The binder covers a largely helical surface of an RNA polymerase sigma factor from Actinomycetes. Leucines and methionines give this surface a hydrophobic character, and histidines, arginines and aspartates among them offer polar contacts.

Target sequence: MGQGPEDQLAELYATACPRLVGYLTVLIGNPADAEEVAQETFVQALRHWRRIRAYDDPTAWLYRVATRLAISRGRRSQVARRGLVRLQAGVREHDTSGGGDDNLDLDLDQAMASLTPEHRAVLLLHHLHDLSVADVARVLDLAEGTVKSRLARARAALMPLLDDPRRIS

Starting binder sequence: MSPRKRRLIEIHRRYSGSPRGWGLVVVAASIFGPAARAEGAGPDAVTEEDIAYMRAEYERALQ

Modelled complex:
């Protein structure tokens, strides 16, 4: 019992951070961006800790904030990526980060990228982190019906690409 | 071996080795797996054990 509020936050961070970063890495698709979002989430948690520590589930708050930040960052990244694509169209092919380094052979990356971030988040929490529909709803502050419909839509988009590589079906 | 299990093996070989890649493997395994309704009939089906193994590898990669 000799631990103060900052020890509680450090403990929450140590236990939640690896899975939070893992979730964000798949959600965003870029590990460096995922780490930055996780760090910003933790900064927000530190600023509001006295309030958040009294919540029934501070971890749910972390995921809610992290998801919001990831969606916002993804929009900014997409704008930057459009600018880079235009530069590449008129520039050299020697760019060390050129698309040739990314493995685009499997449809799985494309299928995940085709989902909205909102659908992807629900899919990941349920299928990657094994949360029930009720837990996903609580974590993301959504109605369970919304979670169910997003899962159904996300699975419908992914199942054909995972199940039948030819796409003719 | 079932088409879904073969597909999962291919995905595993392509993507394993990074936290993001393992995350994608787990998602695929979970979608193919018995949560949708396992017959338990085929020895070649994607099983809960397959999913658990891949989730454990994902968790390890996070460390």
């Amino acid at each position: 019992m000799g631990q103060g509020p900052e020890d509680q936050l450090a403990e929450l961070y140590a236990t939640a951070c690896p899975r939070l970063v893992g979730y964000l890495t798949v959600l965003i698709g870029n590990p460096a961006d995922a780490e930055e979002v996780a760090q910003e989430t933790f900064v927000q948690a530190l600023r509001h800790w006295r309030r958040i520590r009294a919540y029934d589930d501070p971890t749910a708050w972390l995921y809610r904030v992290a998801t919001r930040l990831a969606i916002s960052r993804g929009r900014r990244s997409q704008v930057a990526r459009r600018g880079l694509v235009r530069l590449q169209a008129g520039v050299r092919e020697h760019d060390t980060s050129g698309g040739g380094d990314d493995n685009l052979d499997l449809d799985l990356d494309q299928a995940m990228a085709s989902l909205t971030p909102e659908h992807r988040a629900v899919l990941l929490l349920h299928h990657l982190h094994d949360l029930s529909v009720a837990d996903v709803a609580r974590v993301l502050d959504l109605a369970e019906g919304t979670v169910k419909s997003r899962l159904a839509r996300a699975r419908a988009a992914l199942m054909p690409l995972l199940d039948d590589p030819r796409r003719i079906s | 071996m079932s088409p879904r299990k073969r597909r999962l093996i291919e995905i595993h070989r392509r993507y394993s080795g990074s936290p993001r890649g393992w995350g994608l493997v787990v998602v695929a395994a979970s979608i193919f797996g018995p949560a949708a309704r396992a017959e338990g009939a085929g020895p070649d089906a994607v099983t809960e054990e397959d999913i658990a193994y891949m989730r454990a590898e994902y968790e390890r990669a996070l460390q």

The binder has 63 residues. Its second helix lies against target L108, M112, L123, H127, L128, M159 and L162. Its first helix reaches target D105 and D163, and its third reaches target P18 and R19. All structures and binding effects here are computed, not measured.

Each variant makes one substitution in the template, the best binder so far, which is replaced only when predicted binding improves.

## Variant 1

The substitution L to Q at position 62 changes a third-helix leucine that rests on target P18 and R19. Predicted binding is about the same. Glutamine keeps the P18 contact, which may be enough here.

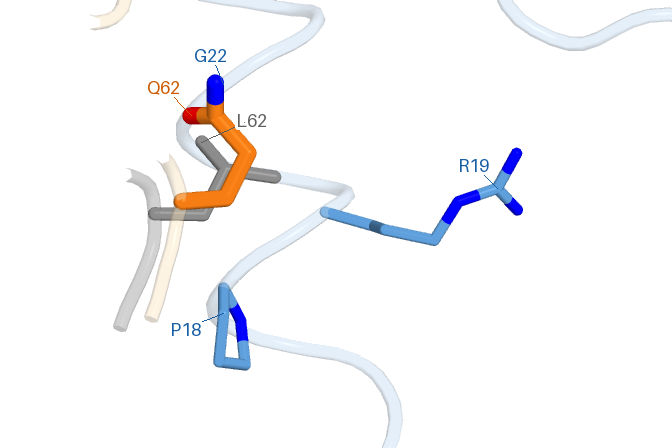
L to Q at position 62, with the old side chain gray, the new one orange, and target P18, R19 and G22 blue. Each close-up shows one of several predicted models, with close polar atoms joined by dashes; the description keeps to bonds found in a majority of the models.

## Variant 2

In the second helix, V to L at position 27 enlarges a side chain touching target L123. The variant is predicted to bind about as tightly as the template. Leucine also reaches target M112 and H127, so added contacts need not bring an advantage.

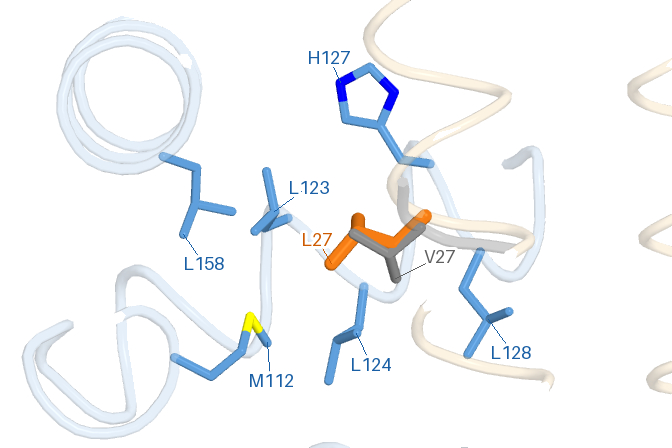
V to L at position 27, beside target M112, L123 and H127.

## Variant 3

P to E at position 34 replaces a second-helix proline with no steady target contact. This variant is predicted to bind more tightly and becomes the template. Glutamate forms a salt bridge with target R155, which binder I31 now also touches. The charge pairing probably helps, and removing proline may also favor the helix.

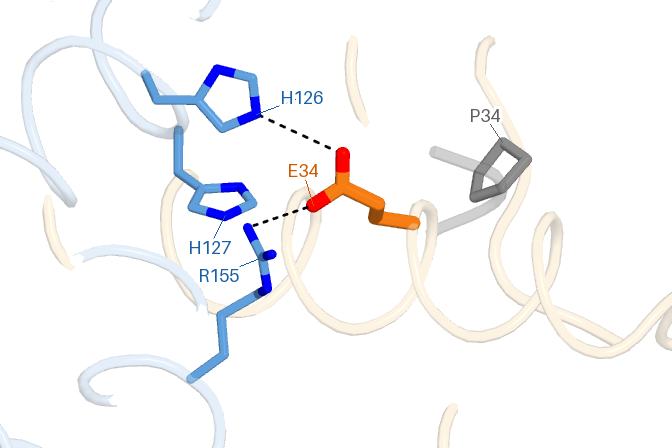
P to E at position 34, with the old binder overlaid on the new pose near target H126, H127 and R155.

## Variant 4

F to I at position 32 removes a second-helix ring lying against target M159 and L162. Predicted binding holds steady. Isoleucine retains only L162, suggesting that the ring's reach to M159 is dispensable.

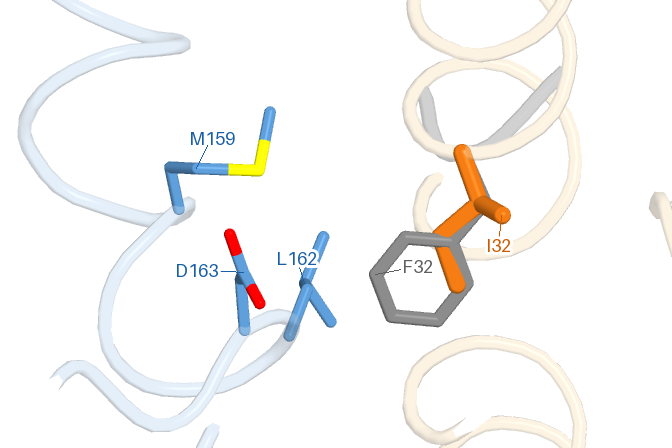
F to I at position 32, near target M159, L162 and D163.

## Variant 5

V to F at position 26 enlarges a second-helix residue that sits against target L128. The variant is predicted to bind far more weakly. Phenylalanine still touches L128, but binder V27 leaves target L123, and binder R55 loses its hydrogen bonds to the backbone of target H127 and L128, while gaining a salt bridge with target D130. The bulky ring probably keeps its neighbors from seating properly.

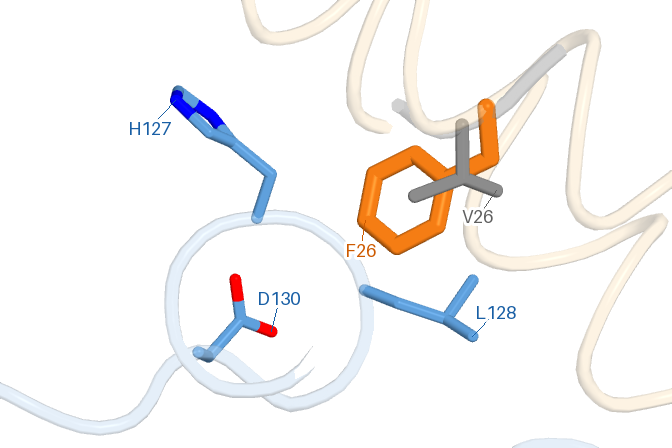
V to F at position 26, beside target H127, L128 and D130.

## Variant 6

In the first helix, R to K at position 14 replaces an arginine that only grazes target D105 and L106 in this template. Predicted binding is essentially unchanged. Lysine brushes L106 and preserves the positive charge, a conservative exchange at an apparently peripheral site.

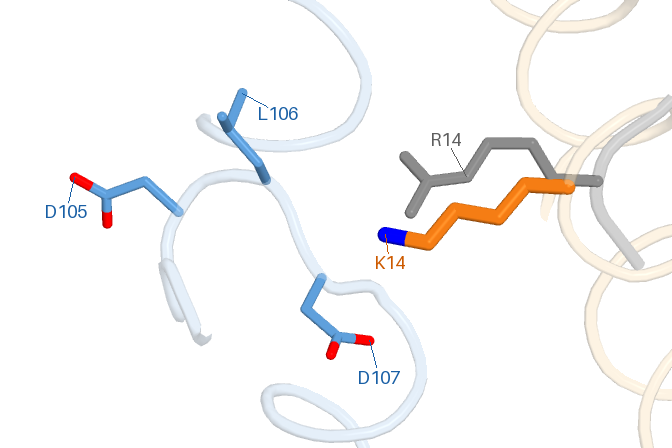
R to K at position 14, near target D105 and L106.

## Variant 7

S to Y at position 30 replaces a second-helix serine that touches and hydrogen-bonds to target H127. The resulting binder is predicted to bind more weakly. Tyrosine touches H127 without that bond, binder I31 loses its H127 contact, and binder E34 loses its salt bridge with target R155. The ring seems too large for this polar arrangement.

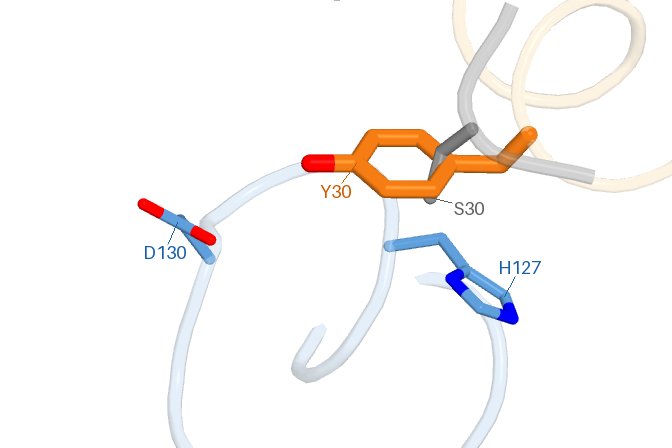
S to Y at position 30, beside target H127 and D130.

## Variant 8

F to Y at position 32 adds a hydroxyl to the ring resting on target M159 and L162. There is little change in predicted binding. Tyrosine keeps both contacts and hydrogen-bonds to target D163 and the L162 backbone. These bonds may merely repay the cost of taking the hydroxyl out of water.

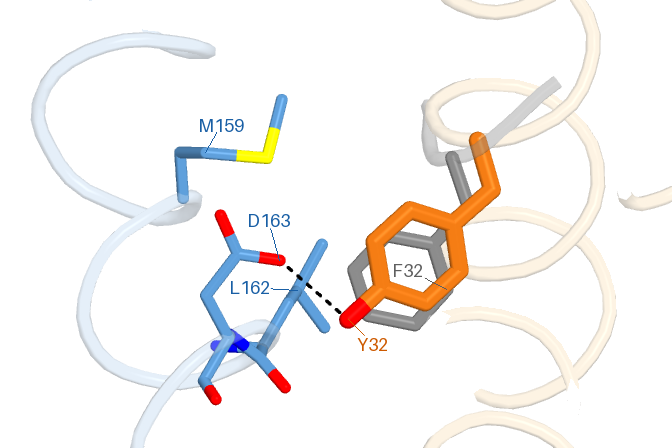
F to Y at position 32, near target M159, L162 and D163.

## Variant 9

I to V at position 31 shortens a second-helix side chain touching target H127, R155, M159 and L162. The variant is predicted to bind about as well as the template. Valine keeps M159 and L162, although the hydrogen bond of binder S30 and the salt bridge of binder E34 disappear. The remaining hydrophobic contacts, with a new one between binder A28 and target L162, may compensate.

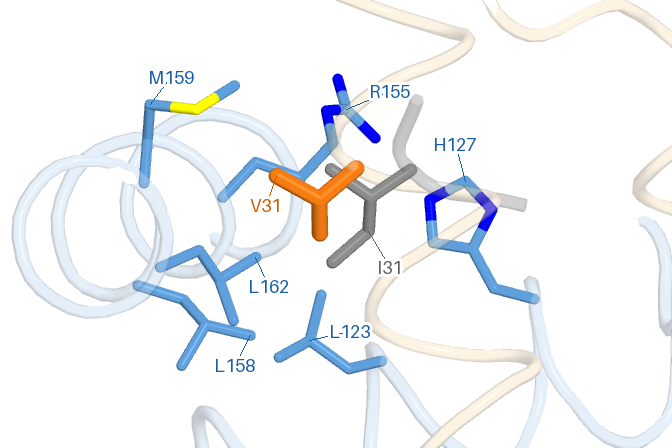
I to V at position 31, among target H127, R155, M159 and L162.

## Variant 10

S to D at position 30 puts a charge where serine hydrogen-bonds to target H127. Predicted binding stays level. Aspartate preserves both the contact and the bond, suggesting that a short polar side chain suits this site.

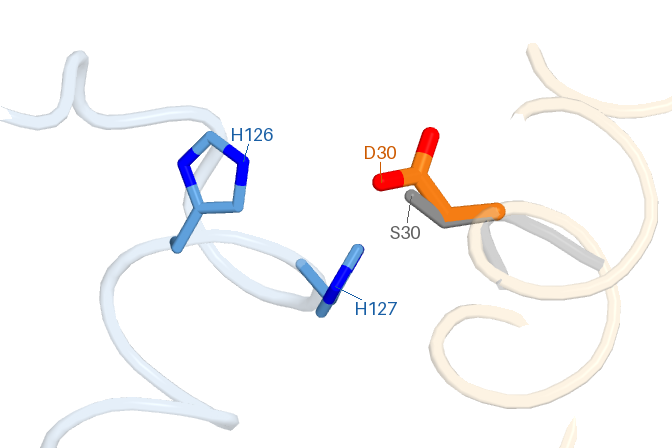
S to D at position 30, beside target H126 and H127.

## Variant 11

L to E at position 62 exchanges the leucine on target P18 and R19 for an acid. This variant is predicted to bind more weakly. Glutamate only skims target P18, R19 and G22, forming no salt bridge. Unlike neutral glutamine, it may favor water too strongly to settle against the proline.

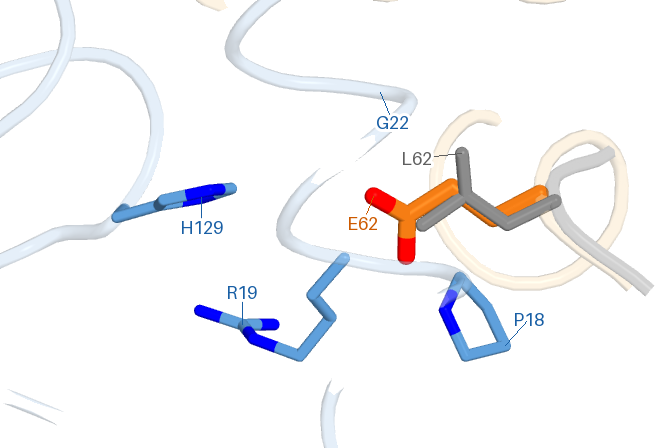
L to E at position 62, near target P18, R19 and G22.

## Variant 12

Y to N at position 15 removes a first-helix ring that lies on target L108. The binder is then predicted to bind more weakly. Asparagine makes no lasting target contact and is probably too short and polar to cover the leucine.

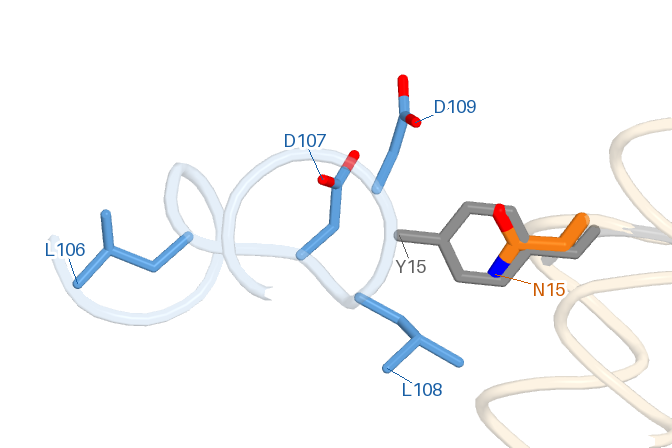
Y to N at position 15, beside target L108 and D109.

## Variant 13

G to V at position 23 adds a side chain where the second helix just brushes target V26 and L128. The variant is predicted to bind more weakly. Valine rests against both residues, so its contacts alone do not explain the result. A branched side chain may crowd this close approach.

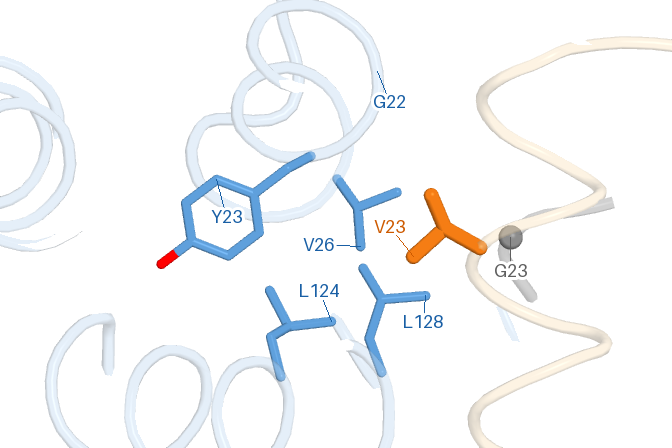
G to V at position 23, near target Y23, V26 and L128.

## Variant 14

W to L at position 22 replaces a second-helix tryptophan that has no steady target contact. Predicted to bind more tightly, this variant becomes the template, carrying both L22 and E34. Leucine has no steady target contact either, though binder R20 now touches target V26. The contacts offer little explanation; better packing within the binder is one possibility.

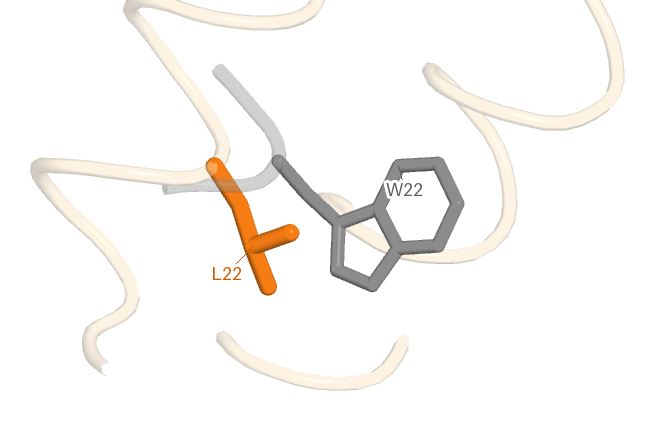
W to L at position 22, with no target residue close enough to draw.

## Variant 15

G to V at position 33 alters a second-helix glycine without a regular target partner. Predicted binding is comparable to the template's. Valine also finds no partner, and contacts gained and lost elsewhere may cancel.

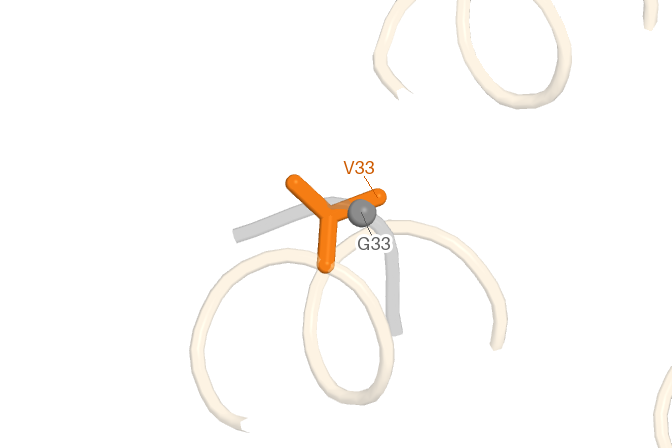
G to V at position 33, with no target residue in drawing range.

## Variant 16

I to S at position 31 puts a small polar residue where isoleucine meets target H127, R155, M159 and L162. This binder is predicted to bind more weakly. Serine scarcely reaches the patch, and binder E34 loses its salt bridge. Because valine also loses that bridge yet is tolerated, the missing hydrophobic packing is the likelier cause.

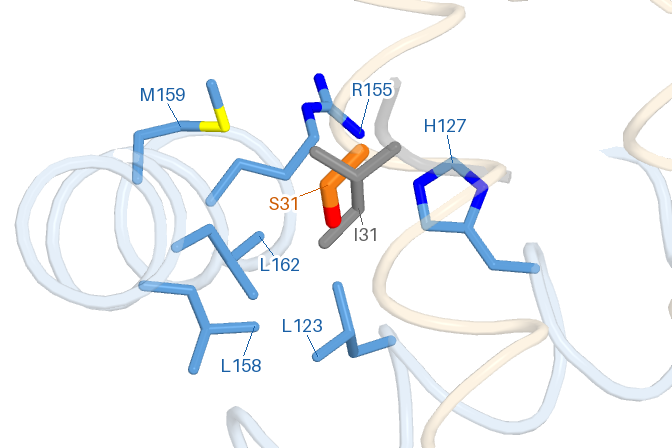
I to S at position 31, among target H127, R155, M159 and L162.

## Variant 17

In the third helix, M to Y at position 54 replaces a methionine lacking steady target contact. Predicted binding remains much the same. Tyrosine likewise stays off the target, which probably explains the tolerance.

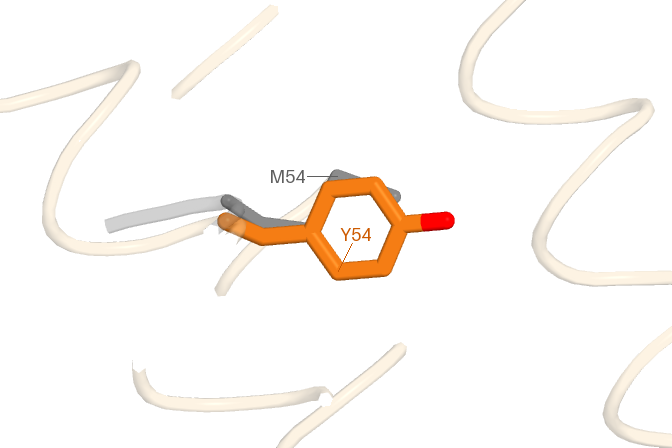
M to Y at position 54, with no target residue near enough to show.

## Variant 18

A to K at position 28 puts a long, charged side chain where a second-helix alanine sits against target L162. The variant is predicted to bind more weakly. Lysine keeps that contact and forms a salt bridge with target D105, but binder Y15 loses its packing and hydrogen bond with target L108. The new charge pair apparently cannot offset this disturbance.

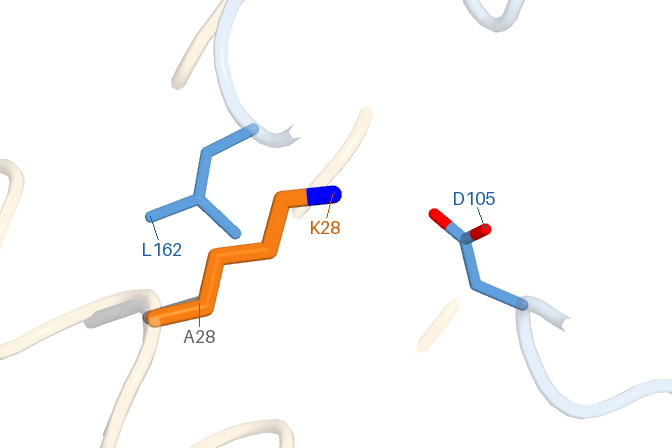
A to K at position 28, beside target D105 and L162.

## Variant 19

E to H at position 10 replaces a first-helix glutamate with no lasting target contact. Predicted binding hardly changes. Histidine only grazes target L104, and binder R7 leaves target P165, suggesting that this edge contributes little.

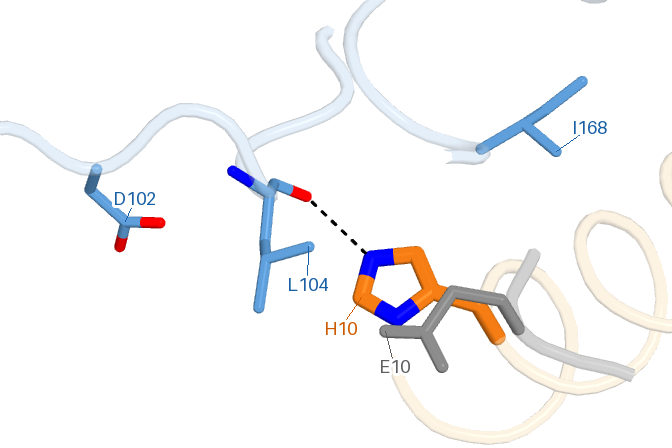
E to H at position 10, near target D102, L104 and I168.

The best design overall is variant 14, which combines P to E at position 34 with W to L at position 22. It is predicted to bind far more tightly than the starting binder, and its interface is modelled with confidence.

Final binder sequence: MSPRKRRLIEIHRRYSGSPRGLGLVVVAASIFGEAARAEGAGPDAVTEEDIAYMRAEYERALQ

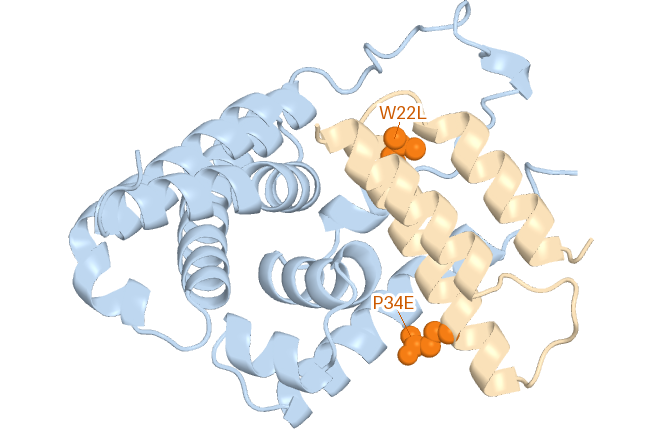
The final complex, with the target pale blue, the binder pale orange, and the substituted binder side chains L22 and E34 as orange spheres.

Against this target, the predictions favor a hydrophobic second helix with well-placed polar partners. Binder position 31 needs a nonpolar side chain, isoleucine or valine, against target M159 and L162, while positions 27 and 32 tolerate some variation among hydrophobic and aromatic residues. Serine or aspartate at 30 suits target H127, and glutamate at 34 pairs with target R155. Leucine is preferred to tryptophan at 22, probably for indirect reasons. On the flanking helices, tyrosine at 15 covers target L108, arginine at 55 bonds to the backbone of target H127 and L128, and leucine or glutamine at 62 meets target P18.

The predictions disfavor added bulk at binder positions 23, 26 and 28, a large ring at 30, small polar residues at 15 and 31, and glutamate at 62. They favor keeping close-fitting residues small and the hydrophobic patches covered over simply adding contacts.